# Mutating a minibinder against a DUF386 protein

The target was a DUF386 domain-containing protein from Bacillota.

Target sequence: MVKGYMDALPQYSQVGIPAECIEKISEYVNSWELAALPCGKYVIDGERIYVSIQEYETKSYGDCRFETHKRYADIQCILQGREQIWVTEQPLLTPDTEYDPKADIRFWKAGKASLLDLHAGELVILLPGEAHKPCVRSGDVGKVKKAVFKIAL

Starting binder sequence: QRMLSDREVREKLKEVIEMYKSGTPADLKEGIEILEELLERTENERMRRPIESLLRIIREKLAQ

Predicted complex (target, then binder):
Amino acid sequence: MVKGYMDALPQYSQVGIPAECIEKISEYVNSWELAALPCGKYVIDGERIYVSIQEYETKSYGDCRFETHKRYADIQCILQGREQIWVTEQPLLTPDTEYDPKADIRFWKAGKASLLDLHAGELVILLPGEAHKPCVRSGDVGKVKKAVFKIAL
Amino acid sequence: QRMLSDREVREKLKEVIEMYKSGTPADLKEGIEILEELLERTENERMRRPIESLLRIIREKLAQ
Repeated sequence: MVKGYMDALPQYSQVGIPAECIEKISEYVNSWELAALPCGKYVIDGERIYVSIQEYETKSYGDCRFETHKRYADIQCILQGREQIWVTEQPLLTPDTEYDPKADIRFWKAGKASLLDLHAGELVILLPGEAHKPCVRSGDVGKVKKAVFKIAL
Repeated sequence: QRMLSDREVREKLKEVIEMYKSGTPADLKEGIEILEELLERTENERMRRPIESLLRIIREKLAQ
């Protein structure tokens, strides 16, 4: 997993996402004002690459869930607001649900995790199997607008 | 039936985004009509993909 900056996207070509996919995502970021886009799913390259534009209020740590994905890697980009995303290895968590292949998601019970405190313009790259608890408030509850790029690996 | 340039498509998309933000049924319906026309007048795949995605998004909002 890698914490970084949207302005530096092309520099993350060696982190487990194919360089061609990073190039397409970087072009998309430079072509559109993502923060202005309506919330929803936007196709970039068939089912291989898409972006979900999301807006929500953050929650307390205890109200958020650890999750993993099997098919898709995430590039989660904070467009507006501030969010904590807690990260850990899957073996450090106790299972909560079965894997849902339709949603490409499994949830996990709490365990030891590391904090990533993300501001607008920052991103995190999460490969399949890397557990993360997103949507956690950073200080007070606040509104977040986020782009979640999904890349099928 | 003149094809639109990328610049003309982007200008129209900005208008549709404002109609989406307004959120009234009348504005959403107008936004849908504009997007449907854009698809008839745009050949550039890079411009068509976000138009198709936005059309789906606005139709879903109107149906709610």

Every structure and binding outcome described here was predicted by computation, and none was measured.

## Isoleucine 57 to asparagine

In the starting design, the first incumbent, Ile57 of binder helix 3 rested against the target's Gly40 and Tyr42. Mutating it to asparagine was predicted to weaken binding greatly. The model could no longer place the binder on the target with confidence. Asparagine is close to isoleucine in size, but its amide needs hydrogen-bond partners, so it was probably a poor substitute for hydrocarbon beside a tyrosine ring.

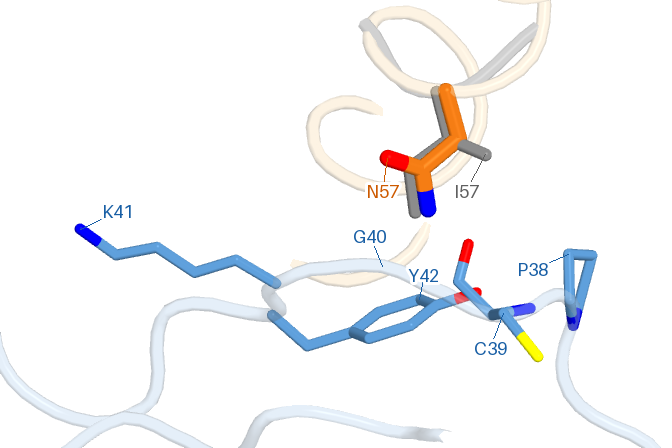
Isoleucine 57 to asparagine, laid onto the incumbent's pose, with the old side chain in gray, the new one in orange and target residues Pro38 to Tyr42 in blue. Here and below, any dashes link polar atoms that lie close in one sampled model; the text counts only contacts that most of the models share.

## Arginine 49 to aspartate

Arg49, also in binder helix 3, hydrogen-bonded to the backbone of target Ile44. A candidate with aspartate there ranked about level with the incumbent and was not carried forward. Asp49 only grazed the target's Val43 and Ile44, which suggested that neither the hydrogen bond nor the positive charge had contributed much.

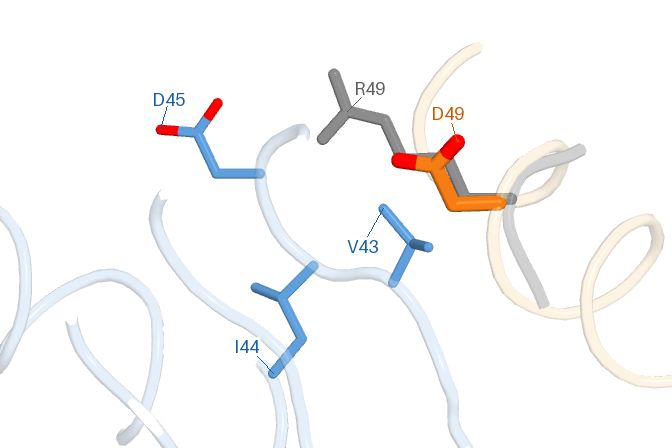
Arginine 49 to aspartate, beside target Val43, Ile44 and Asp45.

## Leucine 13 to phenylalanine, isoleucine 17 to valine and leucine 54 to phenylalanine

These three mutations came together. In binder helix 1, Leu13 touched target Trp32 and Ile17 touched target Pro38, which Leu54 also reached from helix 3. Predicted affinity was lower, and the incumbent stayed.

All three replacements kept those partners. Phe13 also reached target Leu37, and the binder's Pro50 gained contact with target Tyr28. The contacts therefore did not explain the decline, and no single mutation could be blamed.

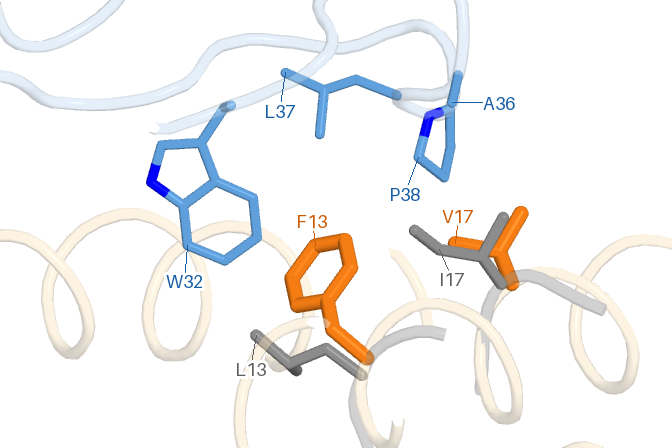
Leucine 13 to phenylalanine and isoleucine 17 to valine, with target Trp32, Ala36, Leu37 and Pro38.

## Lysine 21 to leucine

Lys21 of binder helix 1 had no consistent contact with the target. With leucine in its place, the candidate was less likely to bind, by the model, and was dropped. Leu21 made no lasting contact either, so any cause was probably indirect, such as the loss of a charge useful to the binder itself.

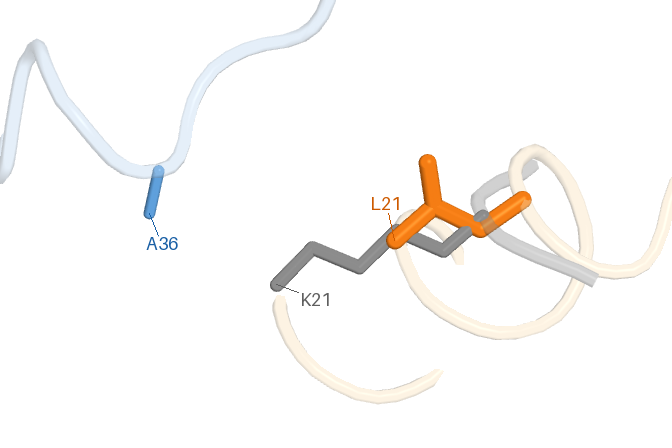
Lysine 21 to leucine, shown with target Ala36.

## Leucine 13 to isoleucine, leucine 54 to alanine and isoleucine 57 to tyrosine

This candidate changed three nonpolar binder residues: Leu13, which lay against target Trp32; Leu54, against target Pro38; and Ile57, against target Gly40 and Tyr42. It ranked far below the incumbent and yielded no reliable bound arrangement. Alanine may have left a hollow, tyrosine may have crowded its neighbors, and isoleucine branches closer to the backbone than leucine does. Their separate effects could not be told apart.

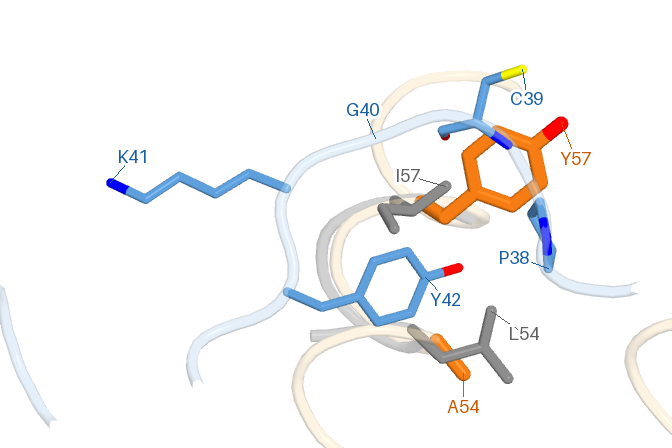
Isoleucine 57 to tyrosine and leucine 54 to alanine, laid onto the incumbent's pose beside target residues Pro38 to Tyr42.

## Arginine 49 to tyrosine, serine 53 to isoleucine and arginine 56 to glutamine

Along binder helix 3, Arg49, Ser53 and Arg56 hydrogen-bonded to the backbone of a target strand, at Ile44, Val43 and Lys41 respectively. Ser53 also sat against target Tyr42. Replacing all three was predicted to be very harmful, and the incumbent remained.

No trustworthy complex emerged. One plausible cause was position 53, where isoleucine added bulk and removed the hydrogen-bonding hydroxyl, although the other two mutations could have contributed.

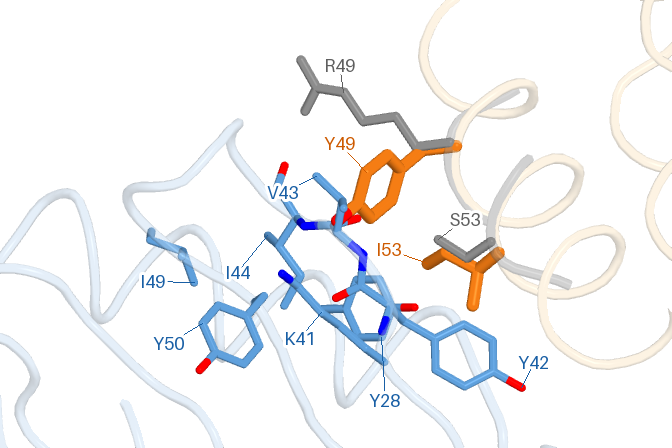
Serine 53 to isoleucine and arginine 49 to tyrosine, laid onto the incumbent's pose, with target residues including Tyr28 and Lys41 to Ile44.

## Lysine 21 to proline

The binder's Lys21, which lacked a regular partner on the target, next became proline. Predicted affinity was far lower, so the lysine stayed. The binder's placement became uncertain. Proline has no backbone amide hydrogen and restricts backbone geometry, so it may have distorted helix 1 right beside Tyr20, a binder residue that touched target Pro38.

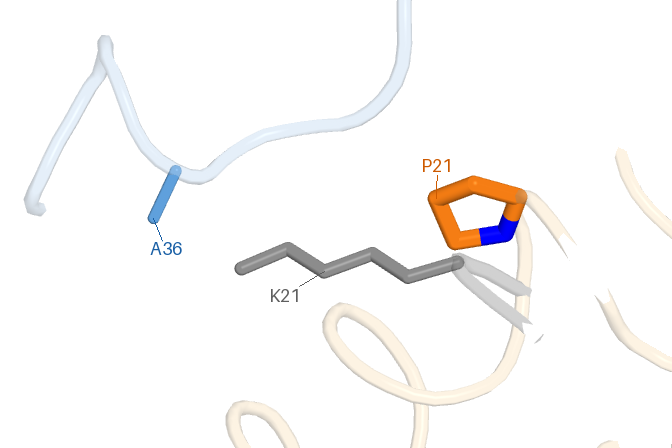
Lysine 21 to proline, shown with target Ala36.

## Isoleucine 57 to leucine

Here the binder's Ile57, in contact with target Gly40 and Tyr42, was exchanged for its isomer. The candidate ranked lower and was set aside. Leu57 still touched both target residues, and the penalty was smaller than with asparagine. This suggested that nonpolar character supplied part of what the site needed, while isoleucine's particular branching gave the better fit.

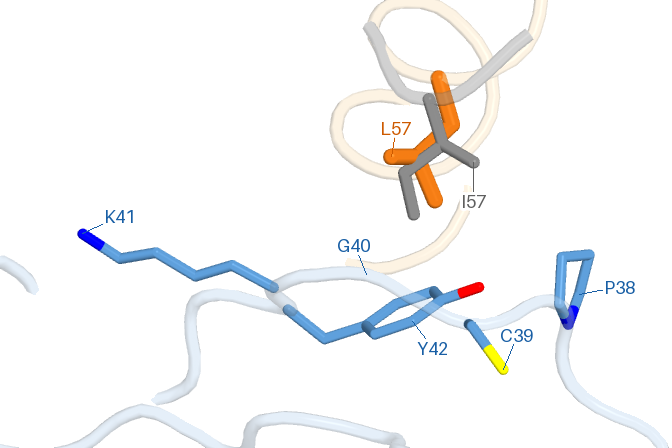
Isoleucine 57 to leucine, with target residues Pro38 to Tyr42.

## Arginine 49 to phenylalanine

An aromatic ring replaced the binder arginine that hydrogen-bonded to the backbone of target Ile44. The mutation was predicted to weaken binding and was not kept. Phe49 lay against target Val43 without the hydrogen bond. Aspartate had lost that bond at no evident cost, so the bulky, rigid ring was the likelier problem.

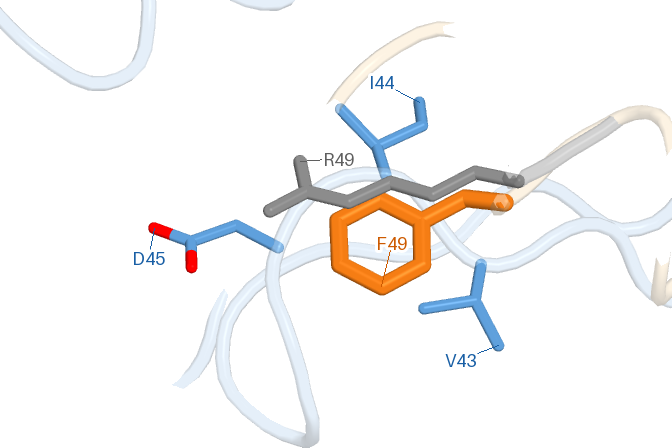
Arginine 49 to phenylalanine, near target Val43, Ile44 and Asp45.

## Arginine 49 to alanine

The same binder arginine, with its bond to target Ile44, was cut back to a methyl side chain. This was predicted to be harmless but no improvement, leaving the incumbent in place. Ala49 only brushed target Val43. Removing most of a side chain is a useful test of its worth, and this one appeared to add little.

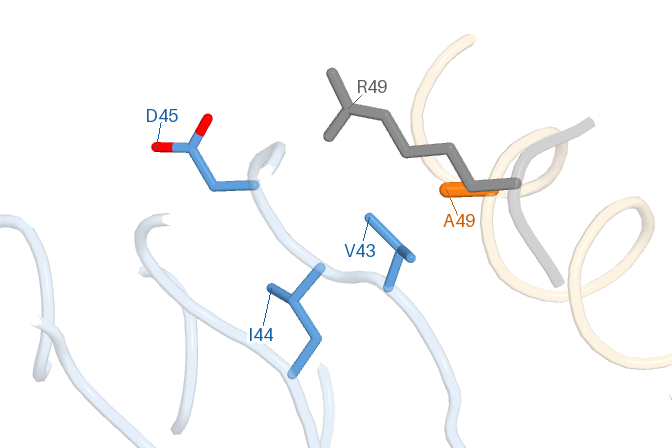
Arginine 49 to alanine, near target Val43, Ile44 and Asp45.

## Arginine 10 to lysine

Arg10 in binder helix 1 made no sustained contact with the target, and lysine preserved its positive charge. The mutation was predicted to strengthen binding, and the candidate became the incumbent.

Lys10 hydrogen-bonded to the backbone of target Ser31 and lay against target Trp32. Its slim chain and compact amino group may have fitted where arginine's broad guanidinium group did not.

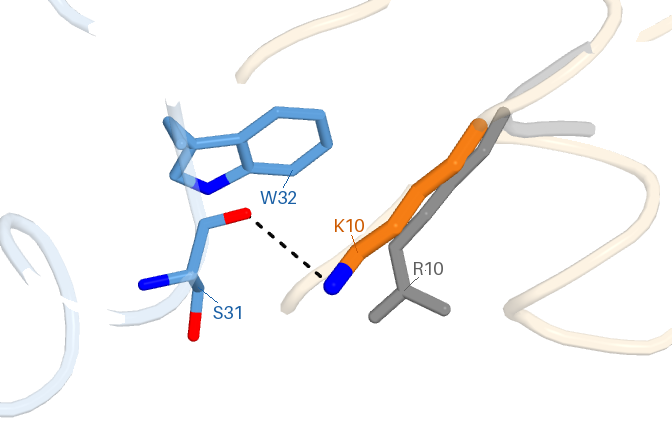
Arginine 10 to lysine, with target Ser31 and Trp32.

## Arginine 49 to asparagine

In the new incumbent, the binder's Arg49 still hydrogen-bonded to the backbone of target Ile44. Asparagine left predicted affinity essentially unchanged and was not adopted. Asn49 kept the bond and also touched target Val43. Since candidates with and without this bond had fared alike, it again seemed dispensable.

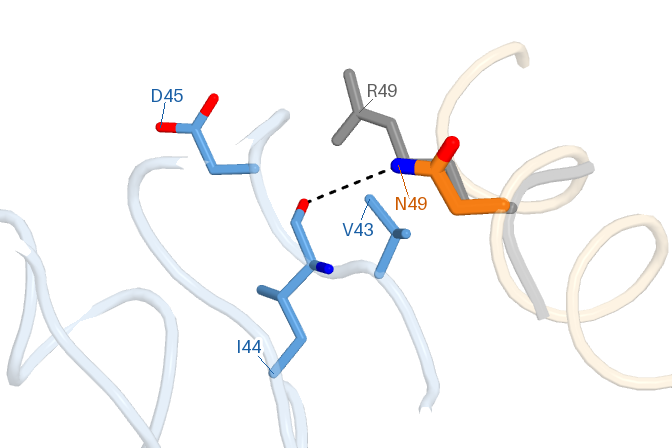
Arginine 49 to asparagine, beside target Val43, Ile44 and Asp45.

## Proline 50 to methionine

Pro50 sat in binder helix 3, against target Trp32. The methionine candidate ranked far higher and took over as the incumbent, carrying Lys10 with it.

Met50 kept the Trp32 contact and extended to the target's Leu37 and Tyr42. A long, flexible, nonpolar side chain probably filled the space among these residues better than proline's short ring, and removing proline may also have steadied the helix. The binder's Arg49 and Arg56 both lost their hydrogen bonds to the target backbone, a loss that the gains apparently outweighed.

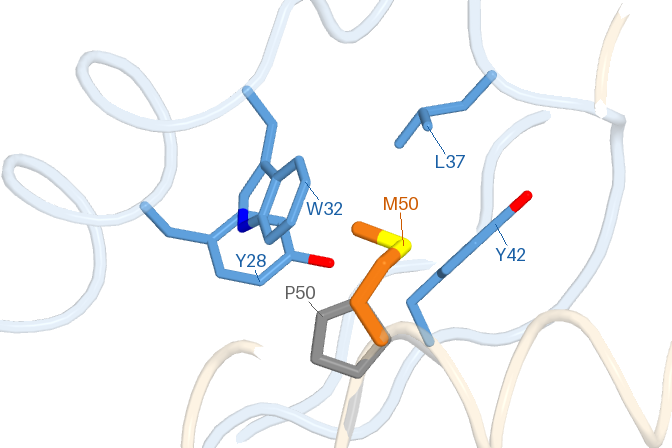
Proline 50 to methionine, among target Tyr28, Trp32, Leu37 and Tyr42.

## Methionine 19 to leucine

Met19 in binder helix 1 had no persistent target contact. With leucine there, the binder was about as likely to bind, by the model, and the incumbent was retained. Leu19 likewise stayed clear of the target, which probably explained the indifference. The binder's Arg56 regained its hydrogen bond to the backbone of target Lys41, without evident benefit.

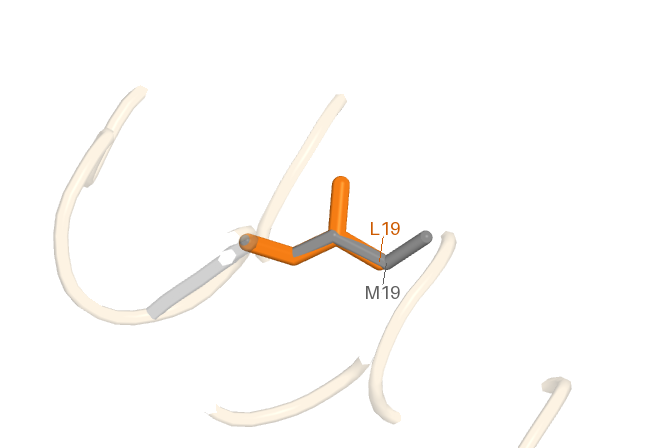
Methionine 19 to leucine, with no target residue near enough to be drawn.

## Leucine 13 to valine, arginine 46 to methionine and methionine 47 to glycine

The binder's Leu13 in helix 1 and Met47 in helix 3 both touched target Trp32. Arg46, also in helix 3, lay against target Glu27 and formed a salt bridge with it. Together, the three mutations were predicted to be helpful, and all passed into a new incumbent.

Met46 gave up the salt bridge but spread across the target's Glu27, Tyr28, Ser31 and Trp32. Val13 still met Trp32, while Gly47 scarcely reached it. Elsewhere in the binder, Lys10 traded its hydrogen bond to target Ser31 for simple contact, Arg49 settled against target Val43, and Arg56 recovered its bond to the backbone of target Lys41.

Methionine plausibly suited this aromatic patch, and the smaller residues at 13 and 47 may have let the surfaces adjust. None of the mutations was tested alone, so the credit belonged to the set.

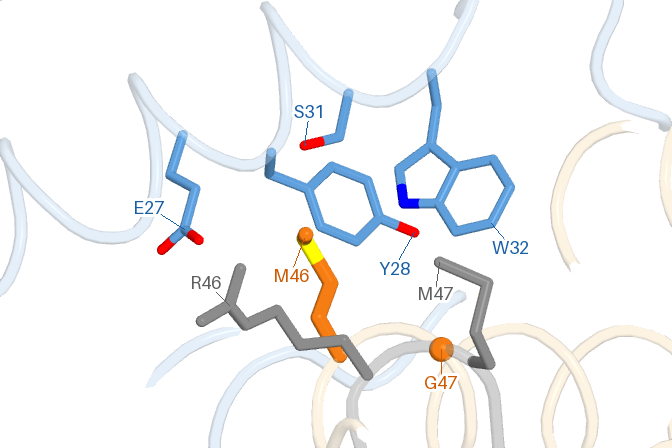
Arginine 46 to methionine and methionine 47 to glycine, with target Glu27, Tyr28, Ser31 and Trp32.

## Isoleucine 17 to phenylalanine, tyrosine 20 to methionine and serine 53 to tyrosine

In binder helix 1, Ile17 now only skimmed target Ala36, Leu37 and Pro38, while Tyr20 rested on that proline. Ser53 in helix 3 touched target Tyr42 and hydrogen-bonded to the backbone of target Val43. The combined mutations were predicted to weaken binding sharply and were discarded.

The model found no dependable way to seat this candidate. Both candidates that put a large residue at 53 had ended this way, consistent with a tight space suited to serine. Each carried other mutations, however, and here the added bulk at 17 or the lost ring at 20 could also have mattered.

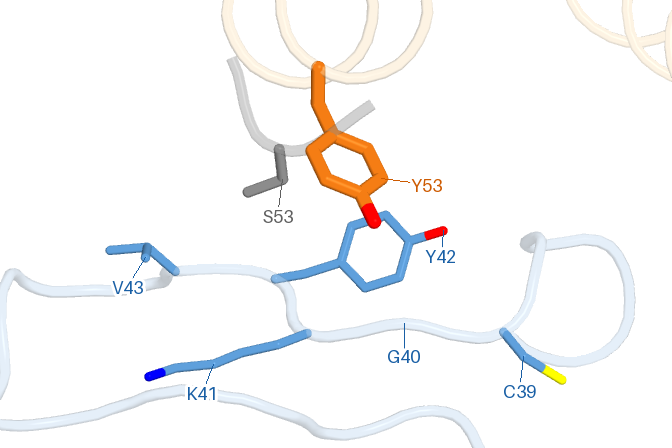
Serine 53 to tyrosine, beside target residues Cys39 to Val43.

## The final design

The best design carried arginine 10 to lysine, leucine 13 to valine, arginine 46 to methionine, methionine 47 to glycine and proline 50 to methionine. It ranked far higher than the starting design, and its interface was predicted with confidence.

Final binder sequence: QRMLSDREVKEKVKEVIEMYKSGTPADLKEGIEILEELLERTENEMGRRMIESLLRIIREKLAQ

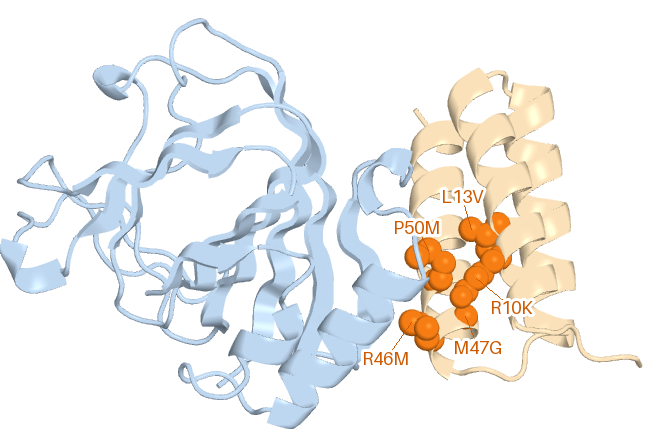
The whole final complex, with the target in pale blue, the binder in pale orange and the side chains that differ from the start as orange spheres.

## What this target wants from a binder

The predictions favored nonpolar coverage of the target's Tyr28, Trp32, Leu37 and Tyr42. Methionine at binder position 50 reached this whole patch in the final design and gave the largest predicted gain. Lysine was preferred to arginine at 10, beside target Ser31 and Trp32. The binder's Met46, Val13 and Gly47 were favored around the same tryptophan, though only as a group.

Along the target stretch from Pro38 to Val43, the predictions favored keeping the original binder residues. Isoleucine at 57 outranked leucine and far outranked asparagine. A small, hydrogen-bonding serine at 53, leucine at 54 and tyrosine at 20 also appeared worth keeping, although that evidence came from combined mutations. The hydrogen bonds from binder positions 49 and 56 to the target backbone seemed less important, and 49 accepted alanine, aspartate or asparagine.

The predictions argued against an aromatic ring at binder position 49, a polar amide at 57 and, less certainly, bulk at 53. They also disfavored leucine and especially proline at 21, even though that position had no lasting contact with the target.